Engineer: The target is galectin from Eptatretus burgeri.

Target sequence: MASLLTVPVPSHYFHILLQNLQPGPCPQDSYVKGTVAERFPLASSRQNILKIVLHEGMQDEETPAHITINVYFFGSLAEEADSTIREADLLALTGFQVTNSPSRKKDGHFHLQLELSKEDHSVVFF

Starting minibinder: MDFEKVERKLRRAERLARRLRRMFEAGNFSDEVKDELISAMEDVAEESGNKEWSRPVATHHSVRNDPGAEKVEALERIVEDLWRMLRAAQ

Predicted complex (target, then binder):
């Protein structure tokens, strides 16, 4: 099954706001959405690793909230994402794992991070 | 790039790596010190102003589920890689 699709996320999927994320696997039929604020060079070691920063803007009520979150792609998905994802792209992400950020510094990014891999059947919708 | 500031941050990462190693040899792998070390290495990459410096730092994710000995060794190697990059930039 393809992991990066140039189609909208299915209409029955539930949009999870970043502020409501909890550590662990992405809930079934759920996604997060944001624009690529920054992407980093592909790193290689035992496997390929791509880091991006995703920005979610909130304006559904009186308080515009802006959350940025670190997102990591692993393995062959990292290679595909490296060749496909560009800054400013609007993405919907599914099938990710949510983990605590390993850093305690204040970089302005959310304290949770997203991890995507083919092993977890992660999918990116453009 | 402010080489003095980058070097200062890199020496802090180096001290944290030594502390992590010492604690590990005493029987205590400290996730807290590991996380401080990762953050310090990220600070070095940020201070450099060159995103290529994030490449070696990101490799810590590859050993996240490994035994403590492999984690310490990998993190020490990242600090060494950052020193190499600093020396090459001067």
């Amino acid at each position: 099954m393809a992991s990066l699709l140039t189609v909208p996320v299915p209409s029955h999927y539930f949009h999870i706001l970043l502020q409501n994320l909890q550590p662990g696997p992405c809930p079934q039929d759920s996604y997060v959405k944001g624009t690529v604020a920054e992407r980093f060079p592909l790193a290689s070691s035992r496997q390929n690793i791509l880091k991006i920063v995703l920005h979610e803007g909130m304006q559904d009520e009186e308080t515009p909230a802006h959350i940025t979150i670190n997102v990591y792609f692993f393995g062959s998905l990292a290679e595909e994402a490296d060749s496909t994802i560009r800054e400013a792209d609007l993405l919907a992400l599914t099938g990710f794992q949510v983990t605590n950020s390993p850093s305690r510094k204040k970089d302005g990014h959310f304290h949770l991070q997203l991890e995507l891999s083919k092993e977890d059947h992660s999918v990116v919708f453009f | 790039m402010d080489f003095e500031k980058v070097e200062r941050k890199l020496r802090r990462a180096e001290r944290l790596a030594r502390r992590l190693r010492r604690m590990f040899e005493a029987g205590n792998f400290s996730d807290e010190v590991k996380d401080e070390l990762i953050s310090a290495m990220e600070d070095v990459a940020e201070e450099s102003g060159n995103k290529e410096w994030s490449r070696p730092v990101a490799t810590h994710h590859s050993v996240r589920n490994d035994p403590g000995a492999e984690k310490v060794e990998a993190l020490e190697r990242i600090v060494e890689d950052l020193w190499r990059m600093l020396r090459a930039a001067q």

Analyst: All structures and binding effects here are computed, and confirming them would take experiments.

Engineer: What does Lys51→Ser do in the binder's third helix?

Analyst: It makes a poorer predicted binder. Binder Lys51 lies against the target's Glu38, Phe40 and Pro41 and forms a salt bridge with that glutamate. The variant has no reliable pose, but serine presumably lacks the reach and charge for this job. The starting design remains the template, the best so far and the base for the next swap.

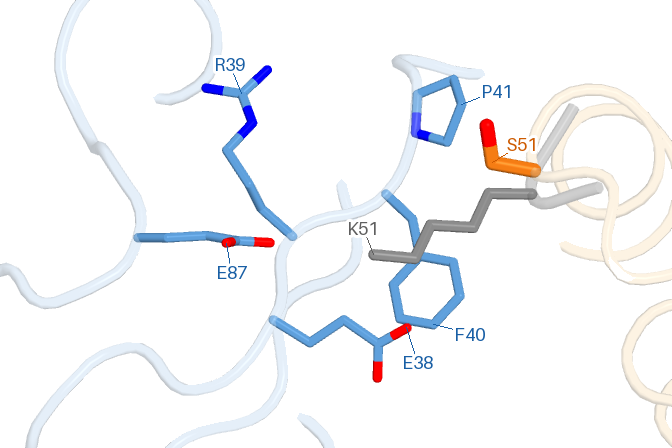
Lys51→Ser overlaid on the template's pose, with the old side chain gray, the new one orange, and target residues including Glu38, Phe40 and Pro41 blue. Dashes in these pictures mark polar contacts in a single prediction; some don't hold up in repeat predictions, and the text doesn't count them.

Engineer: And Ser62→Tyr/Asp66→Tyr, in helix 3 and the following loop?

Analyst: That comes out behind in the prediction. In the template, Ser62 hydrogen-bonds to target Ser45, and Asp66 pairs with target Arg46. Where the tyrosines would settle is uncertain. Their bulk or the lost negative charge could be responsible.

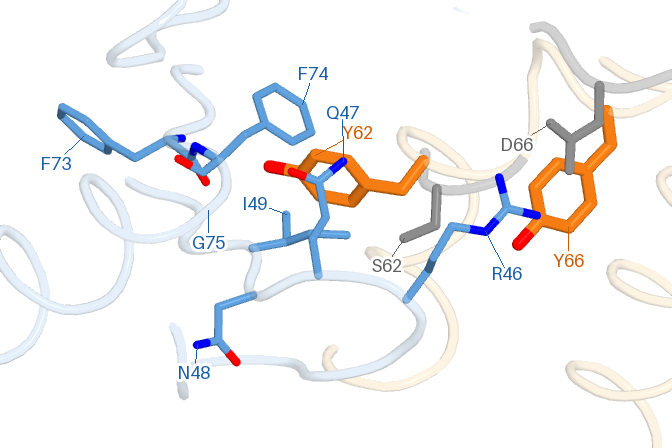
Ser62→Tyr/Asp66→Tyr on the template's pose, near target Arg46, Gln47 and Phe74.

Engineer: What about Ala58→Leu/Ser62→Asp, both in helix 3?

Analyst: This is a far better predicted binder and becomes the template. Ala58 only grazes target Ala43 and Ile49, whereas leucine rests against the target's Ala43, Lys51 and Tyr72. Asp62 keeps the hydrogen bond to target Ser45 and adds bonds to Gln47 and the Arg46 backbone in the same loop. Binder His61 also gains contact with target Ile49. Fuller packing and a better anchored loop may both contribute.

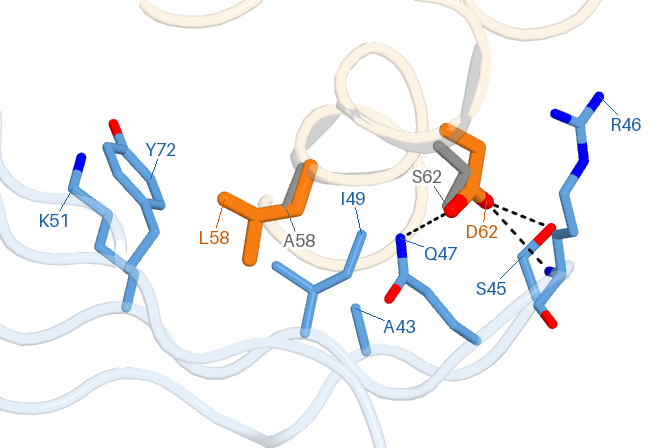
Ala58→Leu/Ser62→Asp with target Ala43, Ser45, Arg46, Gln47 and Tyr72.

Engineer: How does Glu42→Arg fare, in helix 2?

Analyst: It is predicted to be harmless but no improvement, so the template keeps glutamate. A hydrogen bond to target Ser103 gives way to a bond to target Tyr72 and packing against Pro102, while binder Ser39 settles against Ser103. The exchange seems roughly even.

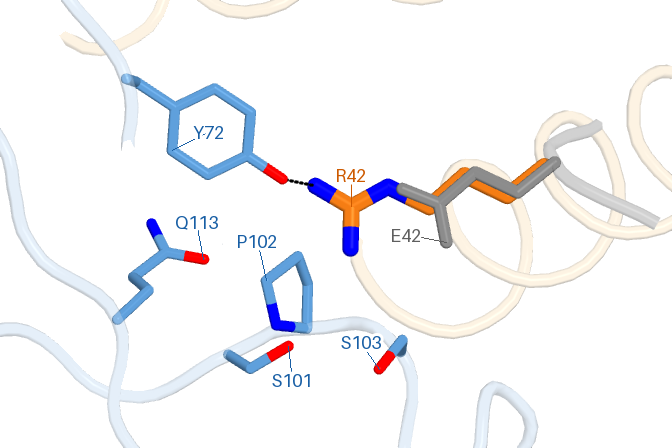
Glu42→Arg with target Tyr72, Pro102 and Ser103.

Engineer: And Arg55→Glu in helix 3?

Analyst: By the model, it is much less likely to bind. Both side chains touch target Pro41, but arginine also donates a hydrogen bond to the backbone of target Leu42, which glutamate cannot do. Binder Asp62 loses its bond to target Gln47 too. A negative charge probably sits poorly beside that backbone carbonyl.

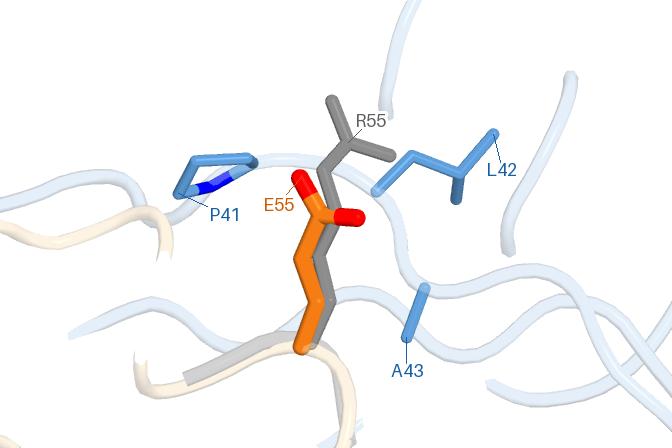
Arg55→Glu with target Pro41, Leu42 and Ala43.

Engineer: What happens with Glu42→Pro?

Analyst: It falls far behind in the prediction, and no dependable binding position emerges. Proline cannot make glutamate's hydrogen bond to target Ser103, but arginine gives that up without penalty. The likelier trouble is that proline, with its rigid ring and no backbone amide hydrogen, distorts helix 2.

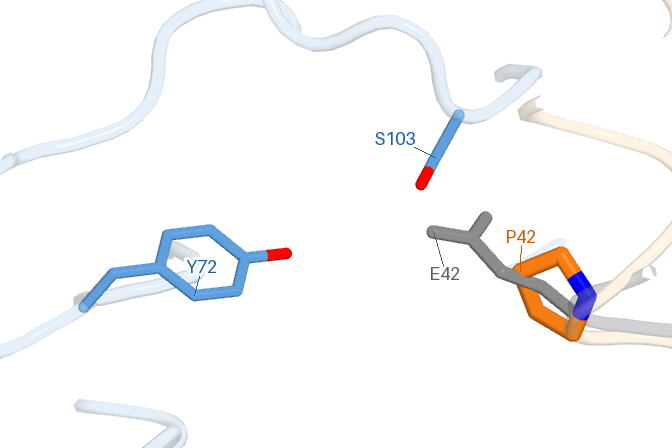
Glu42→Pro on the template's pose, beside target Tyr72 and Ser103.

Engineer: And Glu42→Gln/Asp62→Arg?

Analyst: That is a much poorer predicted binder, with an uncertain placement. Glutamine might still reach target Ser103 as glutamate does. I suspect position 62 more, since a long, positive side chain replaces the aspartate bonded to target Ser45, Arg46 and Gln47, but the swaps are not separated.

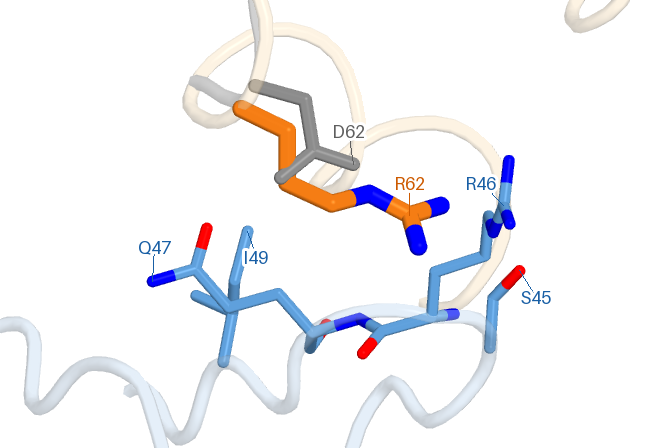
Asp62→Arg with target Ser45, Arg46, Gln47 and Ile49.

Engineer: How about Asp43→Tyr/Glu52→Lys, in helices 2 and 3?

Analyst: The pair is predicted to be very harmful. In the template, Asp43 merely brushes target Lys106, and Glu52 leans on target Pro41. The variant cannot be placed reliably, and those modest contacts don't explain so large a drop.

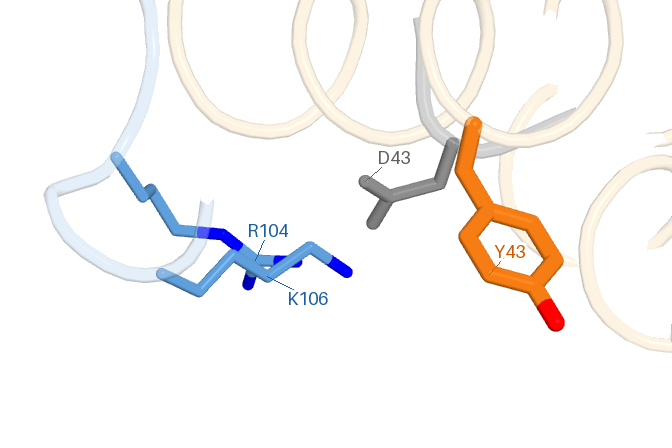
Asp43→Tyr on the template's pose, near target Arg104 and Lys106.

Engineer: What does Leu58→His/Asp62→Trp give?

Analyst: A design far less likely to bind, by the model. Without a trustworthy pose, I can only reason from the template. Histidine is more polar than the leucine lying on target Ala43, Lys51 and Tyr72, and bulky tryptophan is unlikely to reproduce aspartate's hydrogen bonds to the target's Ser45 loop.

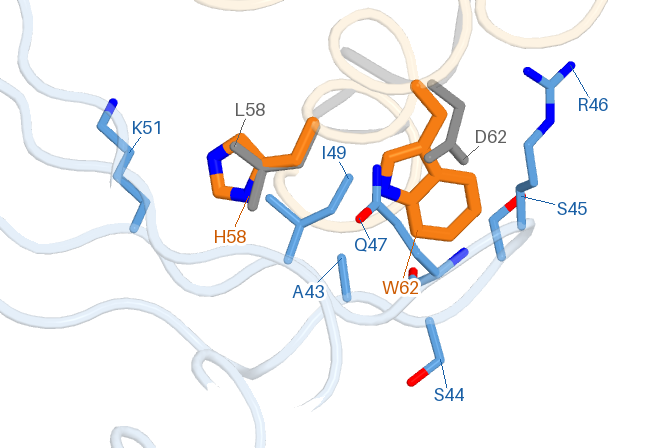
Leu58→His/Asp62→Trp on the template's pose, with target Ala43, Ser45, Arg46 and Lys51.

Engineer: And Glu42→Lys/Asp43→Glu, side by side in helix 2?

Analyst: It comes out far behind in the prediction, with its docking unresolved. The original residues bond to target Ser103 and skim target Lys106, respectively. Since arginine is tolerated at 42 and the swap at 43 keeps its charge, the contacts offer no clear explanation.

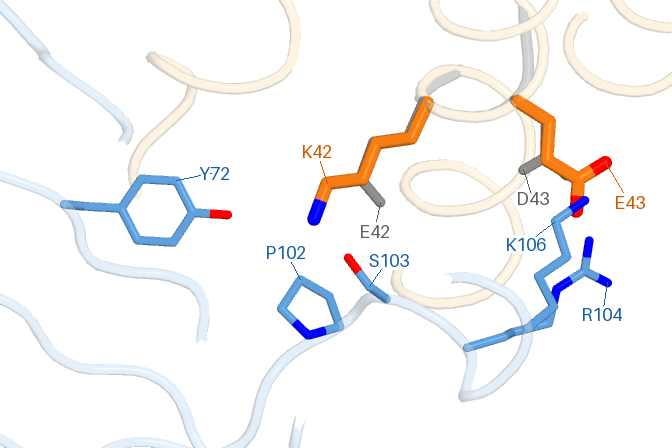
Glu42→Lys/Asp43→Glu on the template's pose, near target Tyr72, Ser103 and Lys106.

Engineer: What about Ile38→Glu in the same helix?

Analyst: It is a much poorer predicted binder. Binder Ile38 makes a nonpolar contact with the ring of target Pro102. The new contacts are uncertain, but glutamate would probably have to shed water there with no opposite charge to compensate.

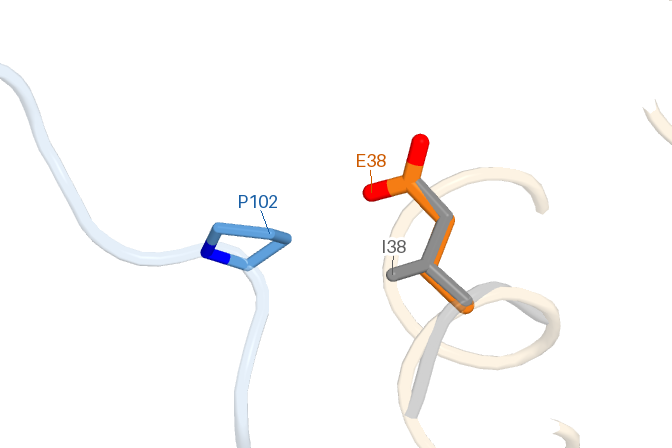
Ile38→Glu on the template's pose, beside target Pro102.

Engineer: And its neighbour, Ser39→Trp?

Analyst: That comes out ahead in the prediction and joins the template. Serine hardly reaches target Pro102, Ser103 and Arg104, while tryptophan lies against target Ser103 and Lys106. Its broad ring likely covers loop surface that serine leaves open.

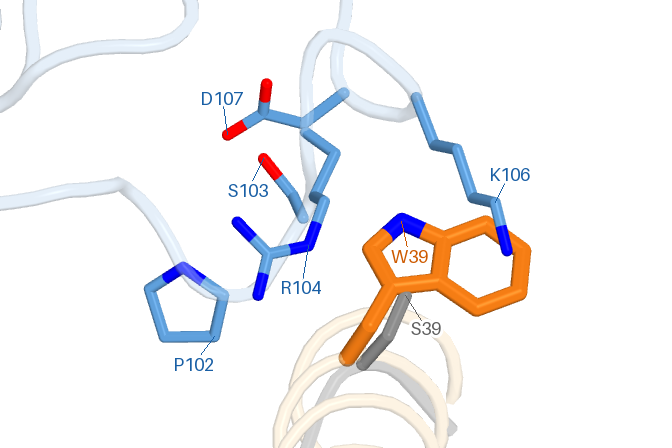
Ser39→Trp with target Pro102, Ser103, Arg104 and Lys106.

Engineer: How does Trp39→Asp/Leu58→Met compare?

Analyst: The model makes it much less likely to bind. Asp39 hydrogen-bonds to target Ser103 and the Lys105 backbone and touches Arg104, but gives up tryptophan's contact with Lys106. Met58 keeps target Ala43 and Lys51 but loses Tyr72, and binder His61 leaves target Ile49. The new polar bonds apparently cannot make up for the lost packing.

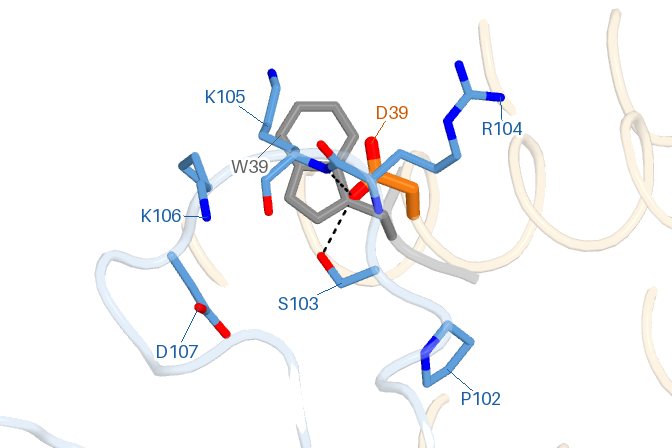
Trp39→Asp with target Ser103, Arg104, Lys105 and Lys106.

Engineer: And Lys51→Glu/Arg55→Gln in helix 3?

Analyst: Together they are predicted to be very harmful, and no convincing complex forms in the model. In this template, binder Lys51 makes salt bridges with target Glu38 and Glu87, so glutamate would probably be repelled. Glutamine may also forfeit arginine's hold on target Pro41 and the Leu42 backbone.

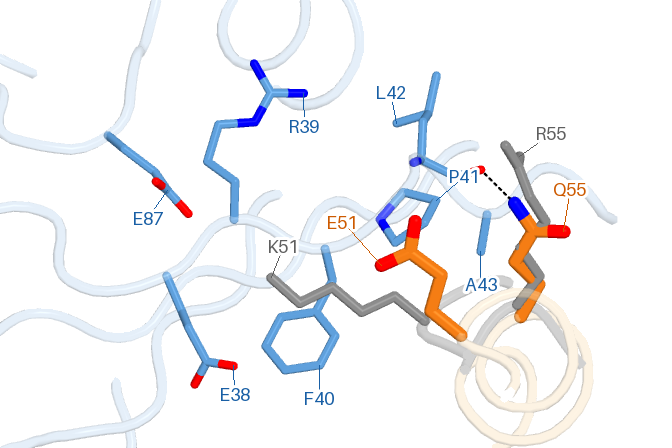
Lys51→Glu/Arg55→Gln with target Glu38, Pro41, Leu42 and Glu87.

Engineer: What does Asp62→Ser do alone?

Analyst: Restoring serine puts the design far behind in the prediction. It still bonds to target Ser45 and, through its own backbone, to target Arg46, but it loses the bond to that arginine's backbone and the packing against it. Binder Leu58 also parts from target Tyr72, and His61 from target Ile49. This isolates Asp62 as important, perhaps because its grip seats the neighbouring part of helix 3.

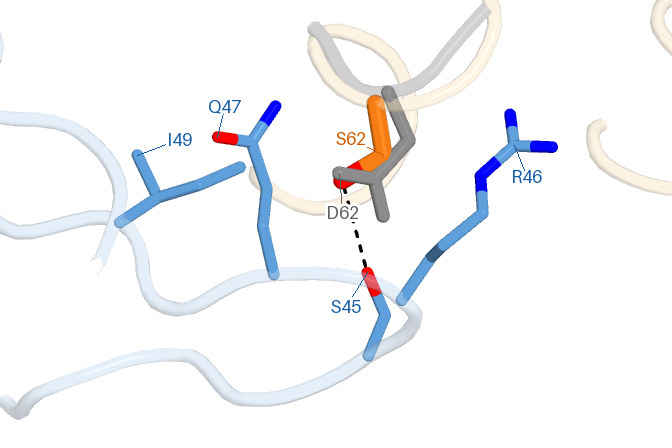
Asp62→Ser with target Ser45, Arg46, Gln47 and Ile49.

Engineer: And Arg55→Lys/His61→Tyr, also in helix 3?

Analyst: This variant is a better predicted binder, and both swaps enter the template. Lys55 keeps target Pro41 and trades the Leu42 backbone bond for contact with Ala43. Tyr61 stays against target Tyr72 and Phe74 and adds a hydrogen bond to target Gln113, while contact with target Ile49 passes from position 61 to binder Leu58. A ring with a longer polar reach plausibly suits that aromatic patch, but neither swap can be credited alone.

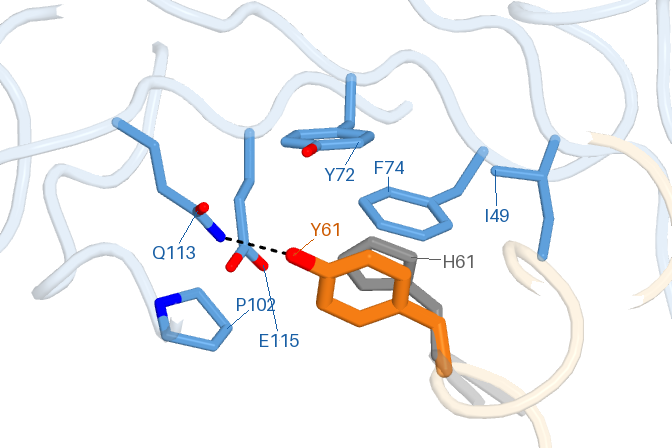
His61→Tyr with target Ile49, Tyr72, Phe74 and Gln113.

Engineer: What about Asp62→Glu/Val63→Thr, near that helix's end?

Analyst: It is less likely to bind, by the model. Glu62 holds target Ser45 and Arg46 but loses Gln47, and binder Asp66 loses its salt bridge to Arg46, although binder Arg64 gains contact with target Phe74. Position 63 scarcely meets Arg46 either way. The longer acid may fit the loop less neatly, though threonine could also weaken the helix.

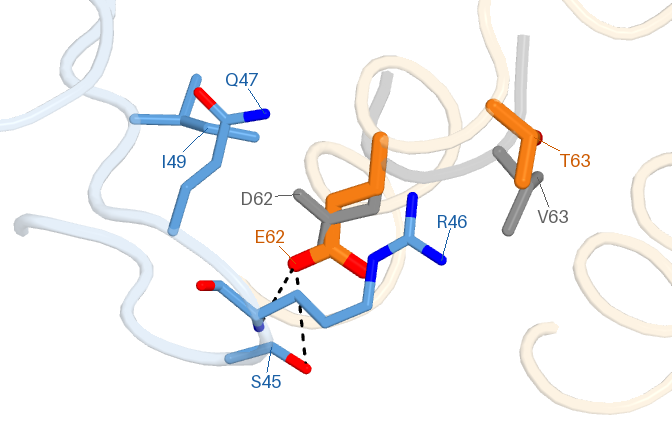
Asp62→Glu/Val63→Thr with target Ser45, Arg46 and Gln47.

Engineer: And Asp35→Lys/Lys51→Leu, in helices 2 and 3?

Analyst: That is a far poorer predicted binder. Asp35 touches target Pro102 and pairs with target Arg104, whereas lysine finds no lasting contact. Binder Leu51 keeps target Phe40 but loses Pro41 and the salt bridge to Glu38. The binder shifts, taking Ile38 off target Pro102 and Trp39 off target Lys106. Its Glu42 moves away from the like charge of target Asp107, apparently too little relief to offset the losses.

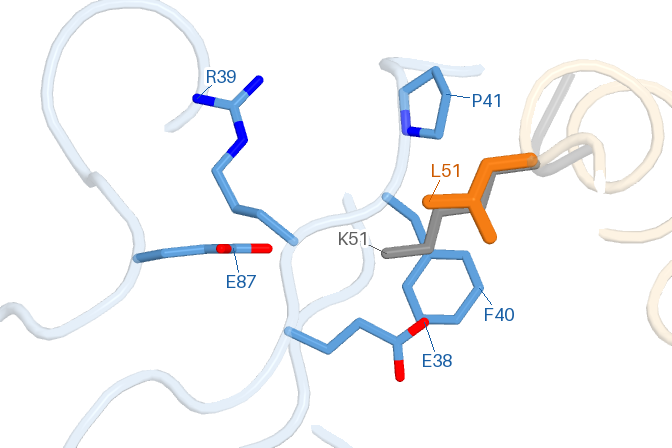
Lys51→Leu with target Glu38, Phe40, Pro41 and Glu87.

Engineer: Which design is best overall?

Analyst: The template carrying Ser39→Trp/Arg55→Lys/Ala58→Leu/His61→Tyr/Ser62→Asp. It is a far better predicted binder than the start, with a confidently modelled interface.

Final sequence: MDFEKVERKLRRAERLARRLRRMFEAGNFSDEVKDELIWAMEDVAEESGNKEWSKPVLTHYDVRNDPGAEKVEALERIVEDLWRMLRAAQ

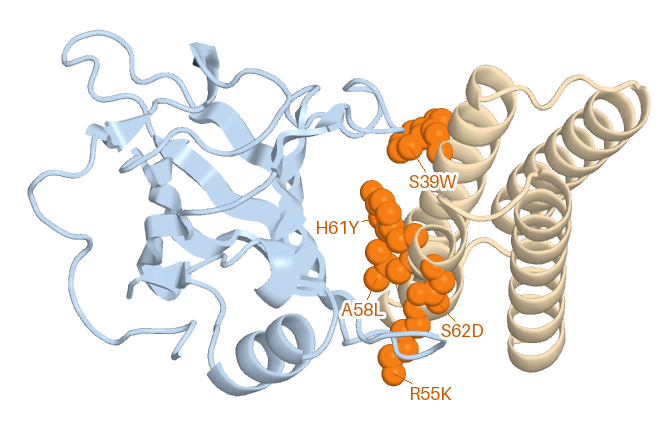
The whole final complex, with the target pale blue, the binder pale orange, and side chains that differ from the start as orange spheres.

Engineer: So what does this target want from a binder?

Analyst: On helix 3, the predictions favor a short acid at 62, with aspartate hydrogen-bonding to the target loop from Ser45 to Gln47. They favor leucine at 58 against target Ala43, Ile49 and Tyr72, and tyrosine at 61 beside target Tyr72, Phe74 and Gln113, though both findings come from paired swaps. Long, positive side chains suit 51, near target Glu38, and 55, over target Pro41. Binder Arg64 and Asp66 add modelled salt bridges to target Glu115 and Arg46.

On helix 2, they favor nonpolar packing against the target loop from Pro102 to Lys106, using isoleucine at 38 and tryptophan at 39, with Asp35 facing target Arg104. Position 42 accepts glutamate or arginine.

They argue against proline at 42, acids at 38 or 55, and serine at 51 or 62. Every variant with a residue larger than aspartate at 62 also falls behind, though always alongside another swap.